Researcher: The target is an HMA domain-containing protein from a Sphingobacteriales bacterium, possibly just one domain of it: MLEIFKTDVTNKEQASSIICLLNQHIPHCKVNFDLHDCDKILRVTGDSIPVNTIIKLISANGITCIQLN

The starting binder is a nanobody: EVQLQASGGGLVQPGGSLRLSCAASGIIGRVNWMSWYRQAPGKQREVVATIFANGGTLYQDSVEGRFTISRDMAKNTVYLQMNSLKPEDTAVYFCNAVILRGGIRQYWGQGTQVTVSS

Computed backbone of the complex, before any changes:
Amino acid sequence: MLEIFKTDVTNKEQASSIICLLNQHIPHCKVNFDLHDCDKILRVTGDSIPVNTIIKLISANGITCIQLN
Amino acid sequence: EVQLQASGGGLVQPGGSLRLSCAASGIIGRVNWMSWYRQAPGKQREVVATIFANGGTLYQDSVEGRFTISRDMAKNTVYLQMNSLKPEDTAVYFCNAVILRGGIRQYWGQGTQVTVSS
């Protein structure tokens, strides 16, 4: 399964910190950023993707995160 | 040089409370977040609670409403207030700090044992 999120991440260091955070809290999912995209797309793949948890985690770090579907 | 010292564990009856402390020393740069993890016998280490630099917090579903993570900026100390403790909370608890300094750096404290038993 694949879920895509629009974010307002501004640099590679913010993206790396979000990846670290998600790896800590949802270790069974794979995550990556497309920082070339103007929407700074976060991609999450896995068998069961906890969308609401992802939004909570990223928002708690002060970054906007909106599911795209 | 970064050192995390976790303390406050112990033996407590079900329904009881404990407060864990994690004192940090030697920190150079900005701490991005600090977390409490736990590891029960035969299980993988799991994140329990996280506090971010902006004060935002996050909890594992099983502890939300019972555990509170907080910090004292003057003492460089993070706390975990654990209320309404259950036998399934029995584990070794570890504190973790993540610092962004030319990359992601993680630091771990020694564990402190929490045992919830009648």
């Amino acid at each position: 399964m694949l879920e895509i999120f629009k974010t307002d991440v501004t640099n590679k260091e913010q993206a790396s910190s979000i990846i670290c955070l998600l790896n800590q809290h949802i270790p069974h999912c794979k995550v990556n950023f497309d920082l070339h995209d103007c929407d700074k797309i976060l991609r999450v793949t896995g068998d069961s993707i906890p969308v609401n948890t992802i939004i909570k985690l990223i928002s708690a770090n002060g970054i906007t995160c909106i599911q795209l579907n | 040089e970064v050192q995390l010292q976790a303390s406050g564990g112990g033996l407590v009856q079900p329904g009881g409370s404990l407060r864990l402390s994690c004192a940090a020393s030697g920190i150079i740069g900005r701490v991005n977040w600090m977390s409490w993890y736990r590891q029960a016998p035969g299980k993988q280490r799991e994140v329990v609670a996280t506090i971010f630099a902006n004060g935002g917090t996050l909890y594992q579903d099983s502890v939300e409403g019972r555990f509170t993570i907080s910090r004292d900026m003057a003492k460089n100390t993070v706390y975990l207030q654990m209320n309404s403790l259950k036998p399934e909370d029995t584990a070794v608890y570890f504190c973790n700090a993540v610092i962004l300094r030319g990359g992601i750096r993680q630091y771990w404290g020694q564990g402190t044992q929490v045992t919830v038993s009648s």

How does it sit?

Modeller: Every structure and outcome here is a computed prediction, with nothing measured in a lab. Numbering runs sequentially along each chain rather than following an antibody scheme.

The nanobody lies against a largely helical surface. W33 in CDR1 rests on target S17, C20, L21 and Q24. That glutamine makes hydrogen bonds with binder W33, framework Y37, and N96 and Q106 of CDR3. In CDR2, F52 covers target L21, A60 and N61, while L58 meets target K56 and L57. Binder V47 and T50 hold target H25. From CDR3, L100 reaches target E13, and I104 lies over target S16, S17 and C20. This design is the first template, meaning the best so far, on which each round builds.

Researcher: What happens with W33->V + L100->K?

Modeller: The pair ranks worse than the template. Valine is too small to span the helix as tryptophan does, and its side chain cannot hydrogen-bond to target Q24. Lysine might suit target E13, but no reliable pose emerges to show this or to separate the effects.

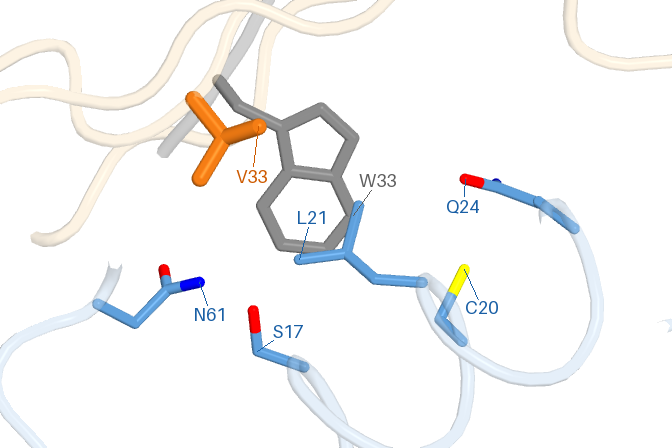
W33->V, with the old side chain gray, the new one orange, and target S17, C20, L21, Q24 and N61 blue. Only one of the repeated predictions is pictured each time, with dashes for its possible hydrogen bonds; the text follows the consensus of the predictions, so the two can differ.

Researcher: And W33->F alone?

Modeller: Predicted affinity falls. Phenylalanine keeps an aromatic face, but it is smaller and lacks the ring NH that can bond to target Q24. The variant's placement is uncertain, so I can only infer that an aromatic ring alone is insufficient here.

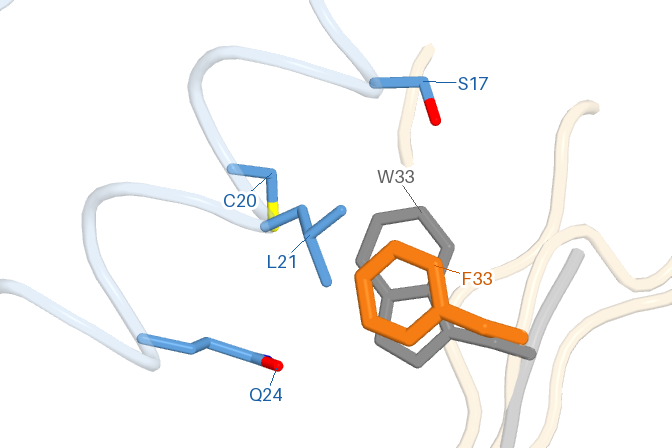
W33->F beside target S17, C20, L21 and Q24.

Researcher: How about W33->T + L100->Y?

Modeller: That is a predicted loss, with no dependable binding geometry. Threonine offers a hydroxyl, but on a side chain probably too short to reproduce tryptophan's packing from target S17 to Q24. This round cannot tell us what the tyrosine contributes.

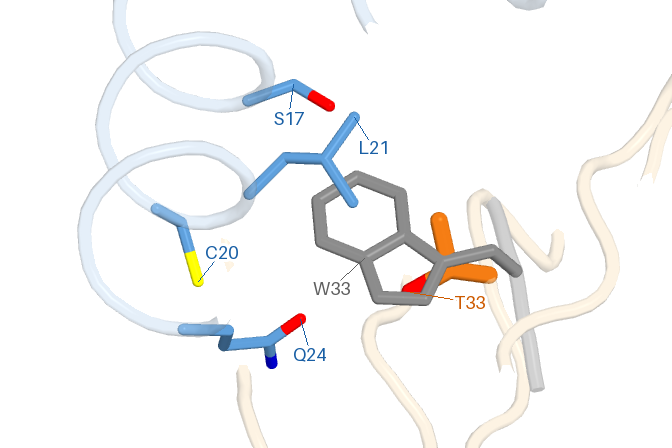
W33->T near target S17, C20, L21 and Q24.

Researcher: What does L100->V + I104->M do in CDR3?

Modeller: It ranks about level, so the template stays. Binder position 100 shifts from target E13 to S17, and methionine keeps only target C20 from isoleucine's patch. Target Q24 also loses its packing with binder Y37 and its hydrogen bond with N96. The contacts do not explain why these losses cost so little.

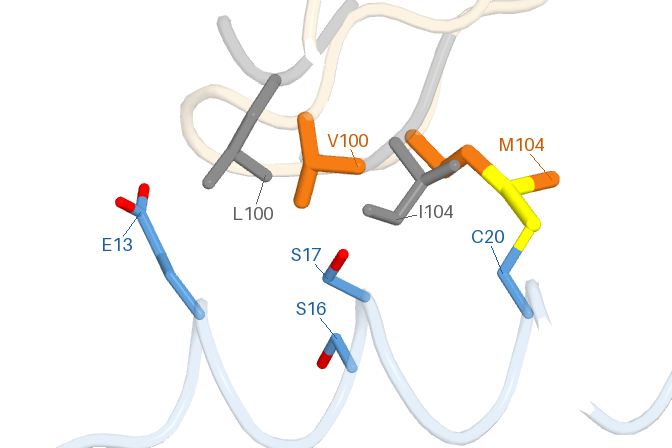
L100->V + I104->M with target E13, S16, S17 and C20.

Researcher: And F52->Y in CDR2?

Modeller: This replacement is expected to hurt. Phenylalanine sits against target L21, A60 and N61, and tyrosine adds only a hydroxyl. That group may be hard to fit or leave without a hydrogen-bond partner, though the new pose is too uncertain to say.

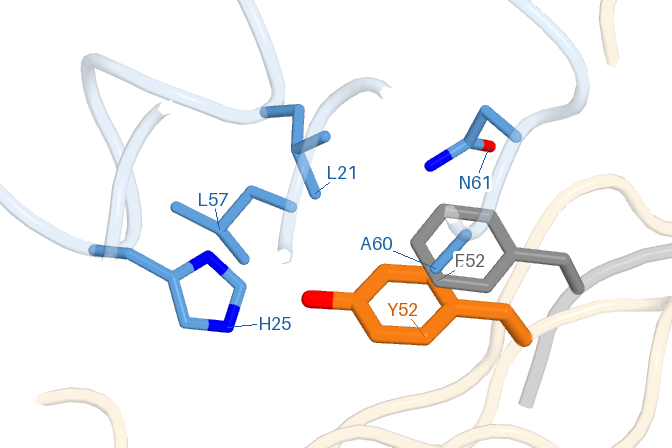
F52->Y among target L21, H25, L57, A60 and N61.

Researcher: What comes of L100->K + I104->S?

Modeller: The modelled interface deteriorates. Serine has little of the nonpolar bulk that isoleucine lays over target S16, S17 and C20. Without a trustworthy pose, there is no evidence that lysine pairs with target E13, and either replacement could be responsible.

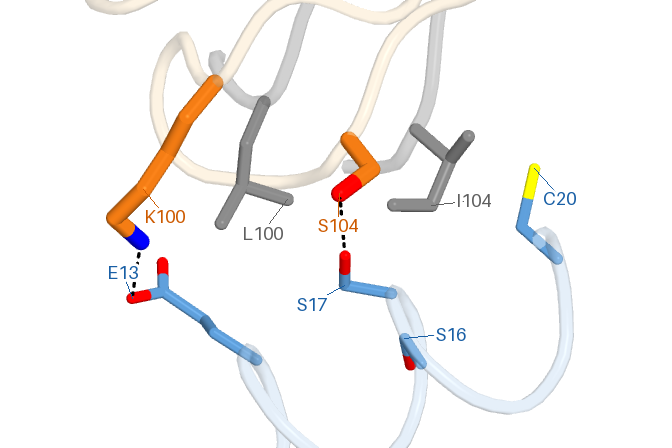
L100->K + I104->S alongside target E13, S16, S17 and C20.

Researcher: How does G56->S + I104->L fare?

Modeller: Predicted affinity is essentially unchanged, and neither is kept. Serine in CDR2 grazes target A60, where glycine has no stable contact. Leucine retains target S16 and S17 but lets go of C20, suggesting that position 104 accepts other sizeable hydrophobic shapes.

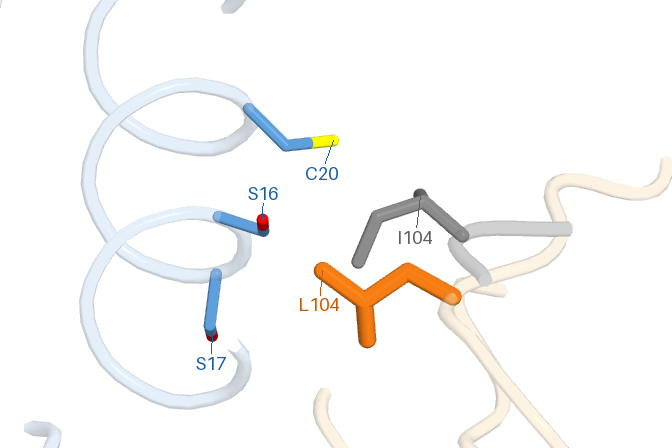
I104->L next to target S16, S17 and C20.

Researcher: What about L100->Y by itself?

Modeller: It brings neither a predicted gain nor a loss, so leucine stays. Tyrosine leans on target E13 just as leucine does. That tolerance points to W33->T as the likely source of the loss when those two are combined.

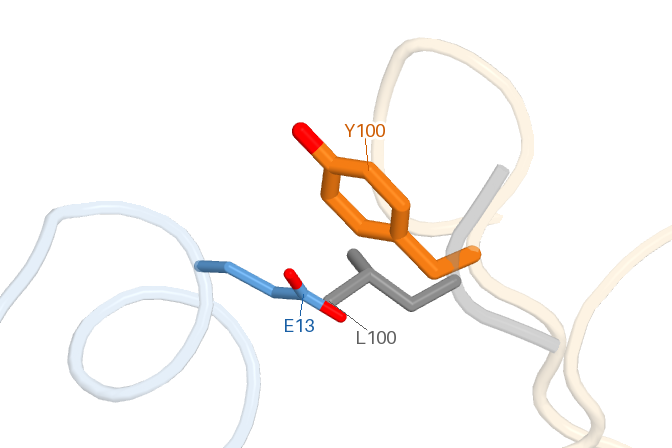
L100->Y beside target E13.

Researcher: And G56->Y + T57->N in CDR2?

Modeller: The ranking hardly moves, and the template stands. Tyrosine gains packing against target A60, while position 57 makes no lasting contact either way. Binder T50 adds packing with target H25, but binder W33 loses target S17 and C20, and binder L100 loses target E13. These changes plausibly cancel.

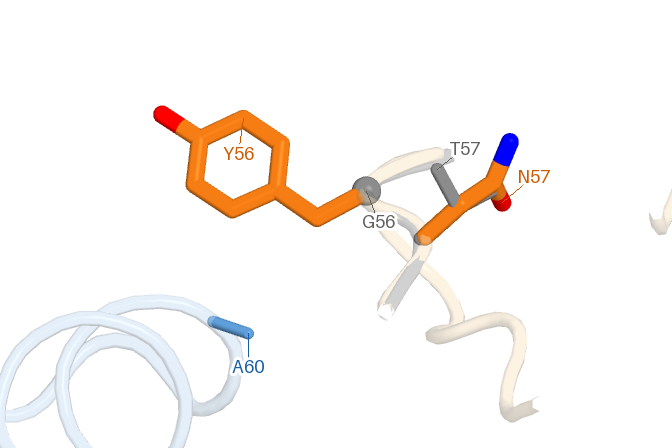
G56->Y + T57->N near target A60, with the old binder superimposed on the new pose.

Researcher: What does L58->V do?

Modeller: Predicted affinity rises sharply, and this becomes the template. Leucine contacts target K56 and L57, whereas the shorter valine in this pose keeps only L57. Elsewhere, binder N32 gains a hydrogen bond to target S17, and binder E64 forms a salt bridge with target K56. My inference is that a compact hydrophobic side chain at this CDR2 position lets the whole binder settle more favorably.

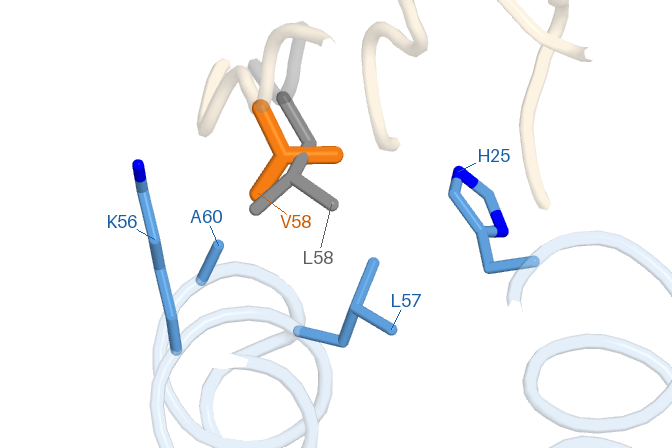
L58->V with target H25, K56, L57 and A60.

Researcher: On that template, what about S35->R + V58->I?

Modeller: It ranks far worse. Serine in CDR1 only brushes target Q24, so a long, charged arginine could crowd the hydrogen bonds there. Isoleucine also restores bulk beside target L57. Either could matter, and the variant cannot be placed reliably.

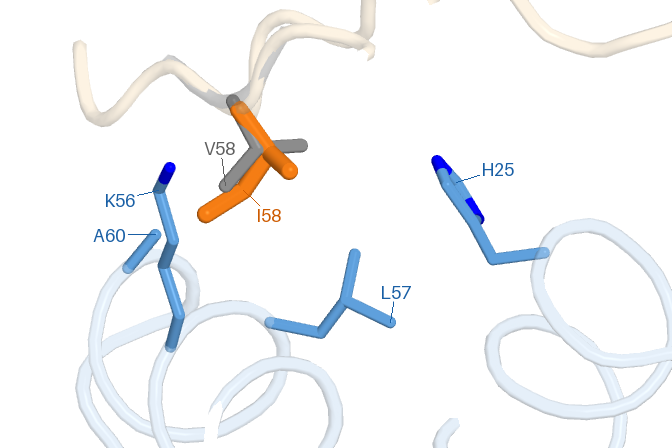
V58->I near target H25, K56, L57 and A60, with the variant overlaid on the earlier design's pose.

Researcher: And Q106->E in CDR3?

Modeller: Predicted affinity holds steady, and glutamine is retained. In the template it touches target C20 and hydrogen-bonds to Q24. Glutamate drops the packing but keeps the bond, which fits with both side chains being able to accept a hydrogen bond.

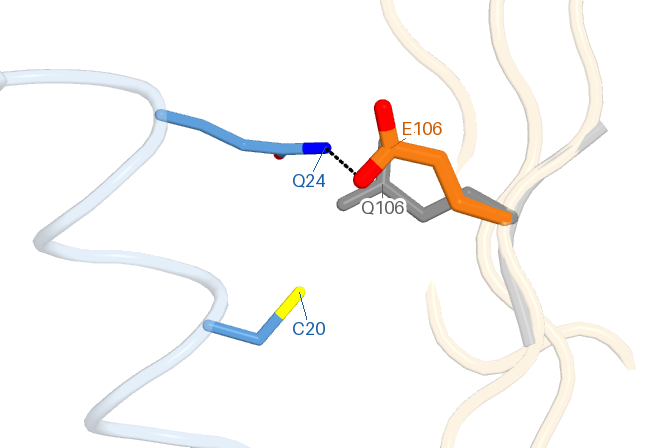
Q106->E beside target C20 and Q24.

Researcher: What follows from N32->K + R101->Y?

Modeller: A predicted gain, and both enter the template. In CDR1, asparagine's hydrogen bond to target S17 gives way to a glancing contact from lysine. Position 101 in CDR3 has no persistent target contact before or after. The contacts do not account for the gain, and neither replacement can take sole credit.

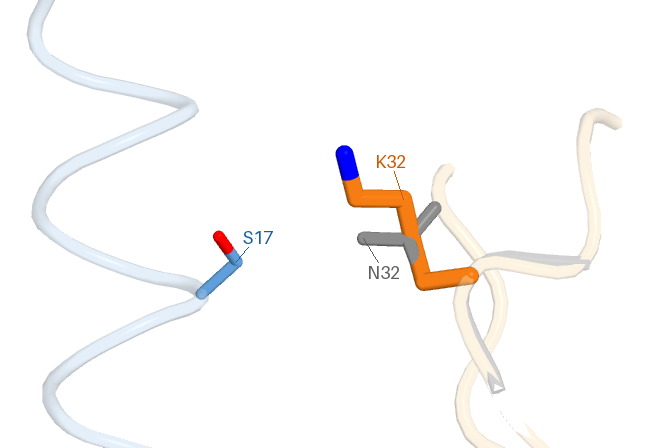
N32->K next to target S17.

Researcher: How about K32->L + T57->V?

Modeller: The modelled interface improves, so both are carried forward. Binder position 32 still only skims target S17, as position 57 does target A60, and binder T50 loses its packing with target H25. Less polar side chains may be cheaper to shield from water at the rim, but the contacts offer no clear explanation and the two effects remain entangled.

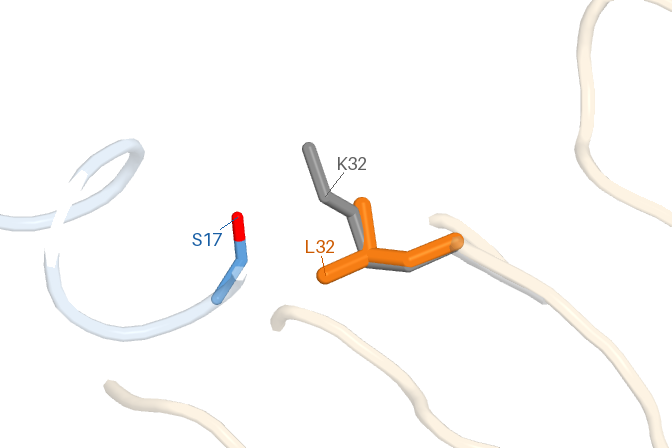
K32->L beside target S17.

Researcher: What happens with F52->A + I104->A?

Modeller: Predicted affinity falls steeply, and no credible pose remains. Alanine removes both the ring covering target L21, A60 and N61 and the branched chain covering target S16, S17 and C20. Lost packing is the likely cause, though each site's share is unknown.

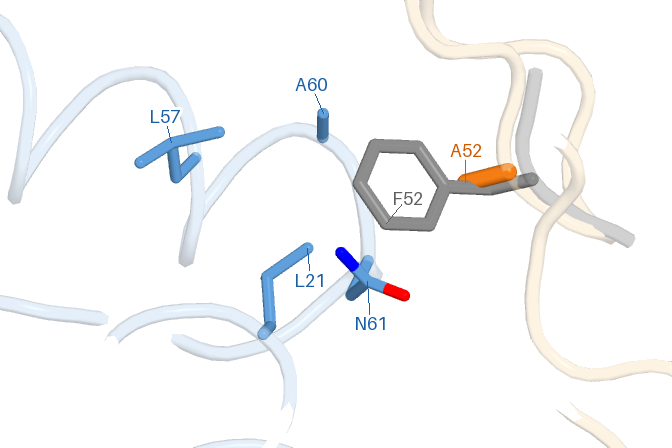
F52->A among target L21, L57, A60 and N61.

Researcher: And F52->I alone?

Modeller: That is a large predicted loss, even though isoleucine still meets target L21, A60 and N61. Binder Y37 loses packing with target Q24, and binder V98 and Q106 lose target C20. A new salt bridge from binder R30 to target E13 and renewed packing of binder T50 on target H25 do not compensate. The flat ring may set the binder's seating in a way that a branched chain cannot.

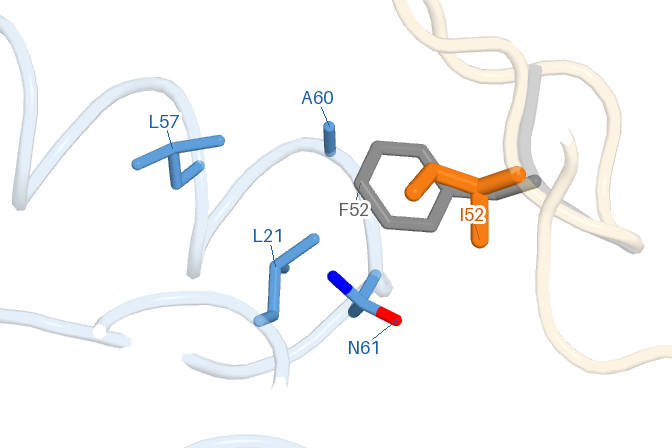
F52->I with target L21, L57, A60 and N61.

Researcher: How does S35->R + L100->Y compare?

Modeller: It is expected to hurt badly. Unlike serine, arginine packs against target Q24 and hydrogen-bonds to both Q24 and H25, and binder R30 gains a salt bridge to target E13. However, binder W33 and Y37 lose their packing on that glutamine, and Y37 loses its hydrogen bond too. Y100 keeps the contact with target E13 and is neutral alone on the starting template, so arginine is the likelier cause, apparently displacing better partners.

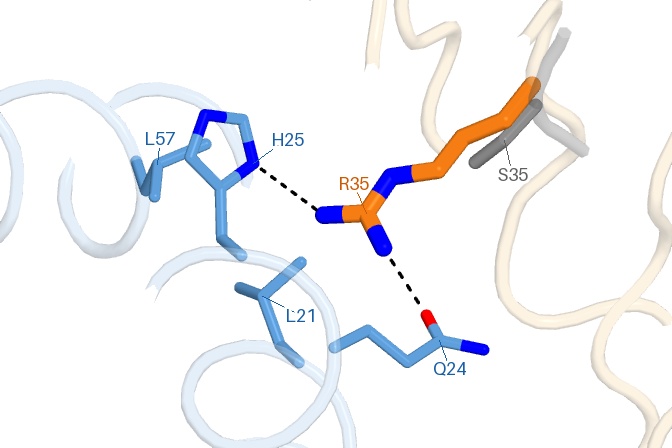
S35->R near target L21, Q24, H25 and L57.

Researcher: What about W33->P + I104->L?

Modeller: The modelled interface deteriorates severely, leaving the pose unresolved. Proline cannot supply tryptophan's broad packing or its hydrogen bond to target Q24, and it may distort the backbone. Since I104->L is tolerated in an earlier pairing, suspicion falls mainly on proline.

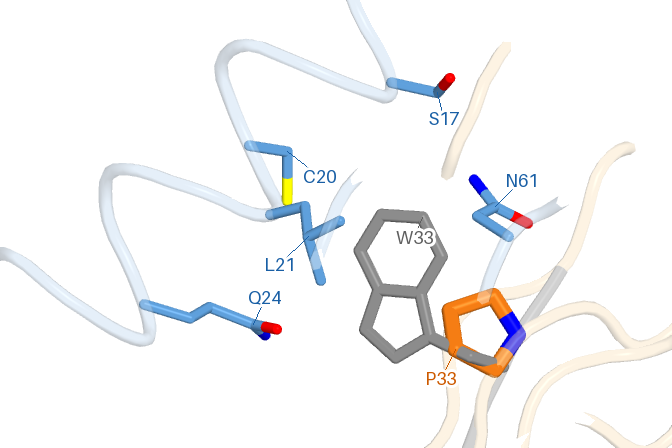
W33->P with target S17, C20, L21, Q24 and N61, the variant superimposed on the earlier design's pose.

Researcher: Which design is best overall?

Modeller: The template carrying N32->L + T57->V + L58->V + R101->Y, which ranks far better than the start: EVQLQASGGGLVQPGGSLRLSCAASGIIGRVLWMSWYRQAPGKQREVVATIFANGGVVYQDSVEGRFTISRDMAKNTVYLQMNSLKPEDTAVYFCNAVILYGGIRQYWGQGTQVTVSS

Its interface is confidently predicted and preserves the original core. Binder V58 here contacts both K56 and L57 of the target, binder N54 hydrogen-bonds to the backbone of target A60, and binder V98 and Q106 rest against target C20.

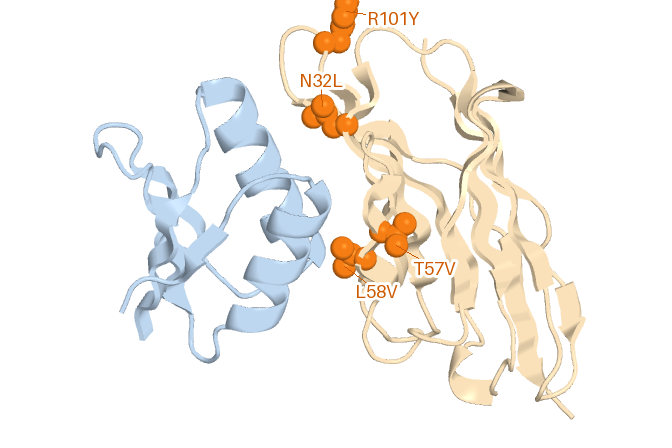
The whole final complex, with the target pale blue, the binder pale orange and side chains that differ from the start as orange spheres.

Researcher: So what does this target want from a binder?

Modeller: The predictions favor tryptophan at binder position 33, spanning the target helix from S17 to Q24, and phenylalanine at 52 against target L21, A60 and N61. Every variant changing either ranks worse, even with another aromatic. They also favor keeping binder Y37, N96 and a hydrogen-bonding side chain at 106 around target Q24, with a small residue at 35 to leave them room.

Compact valine at binder 58, against target L57, is the only predicted gain traced to a single replacement. L32, V57 and Y101 are favored as parts of pairs, despite little or no direct contact. Position 100 tolerates leucine, valine or tyrosine, and 104 appears to suit a sizeable hydrophobic side chain. The predictions argue against altering the two aromatic anchors, enlarging position 58, or adding an arginine whose new bonds come at the expense of those already around target Q24.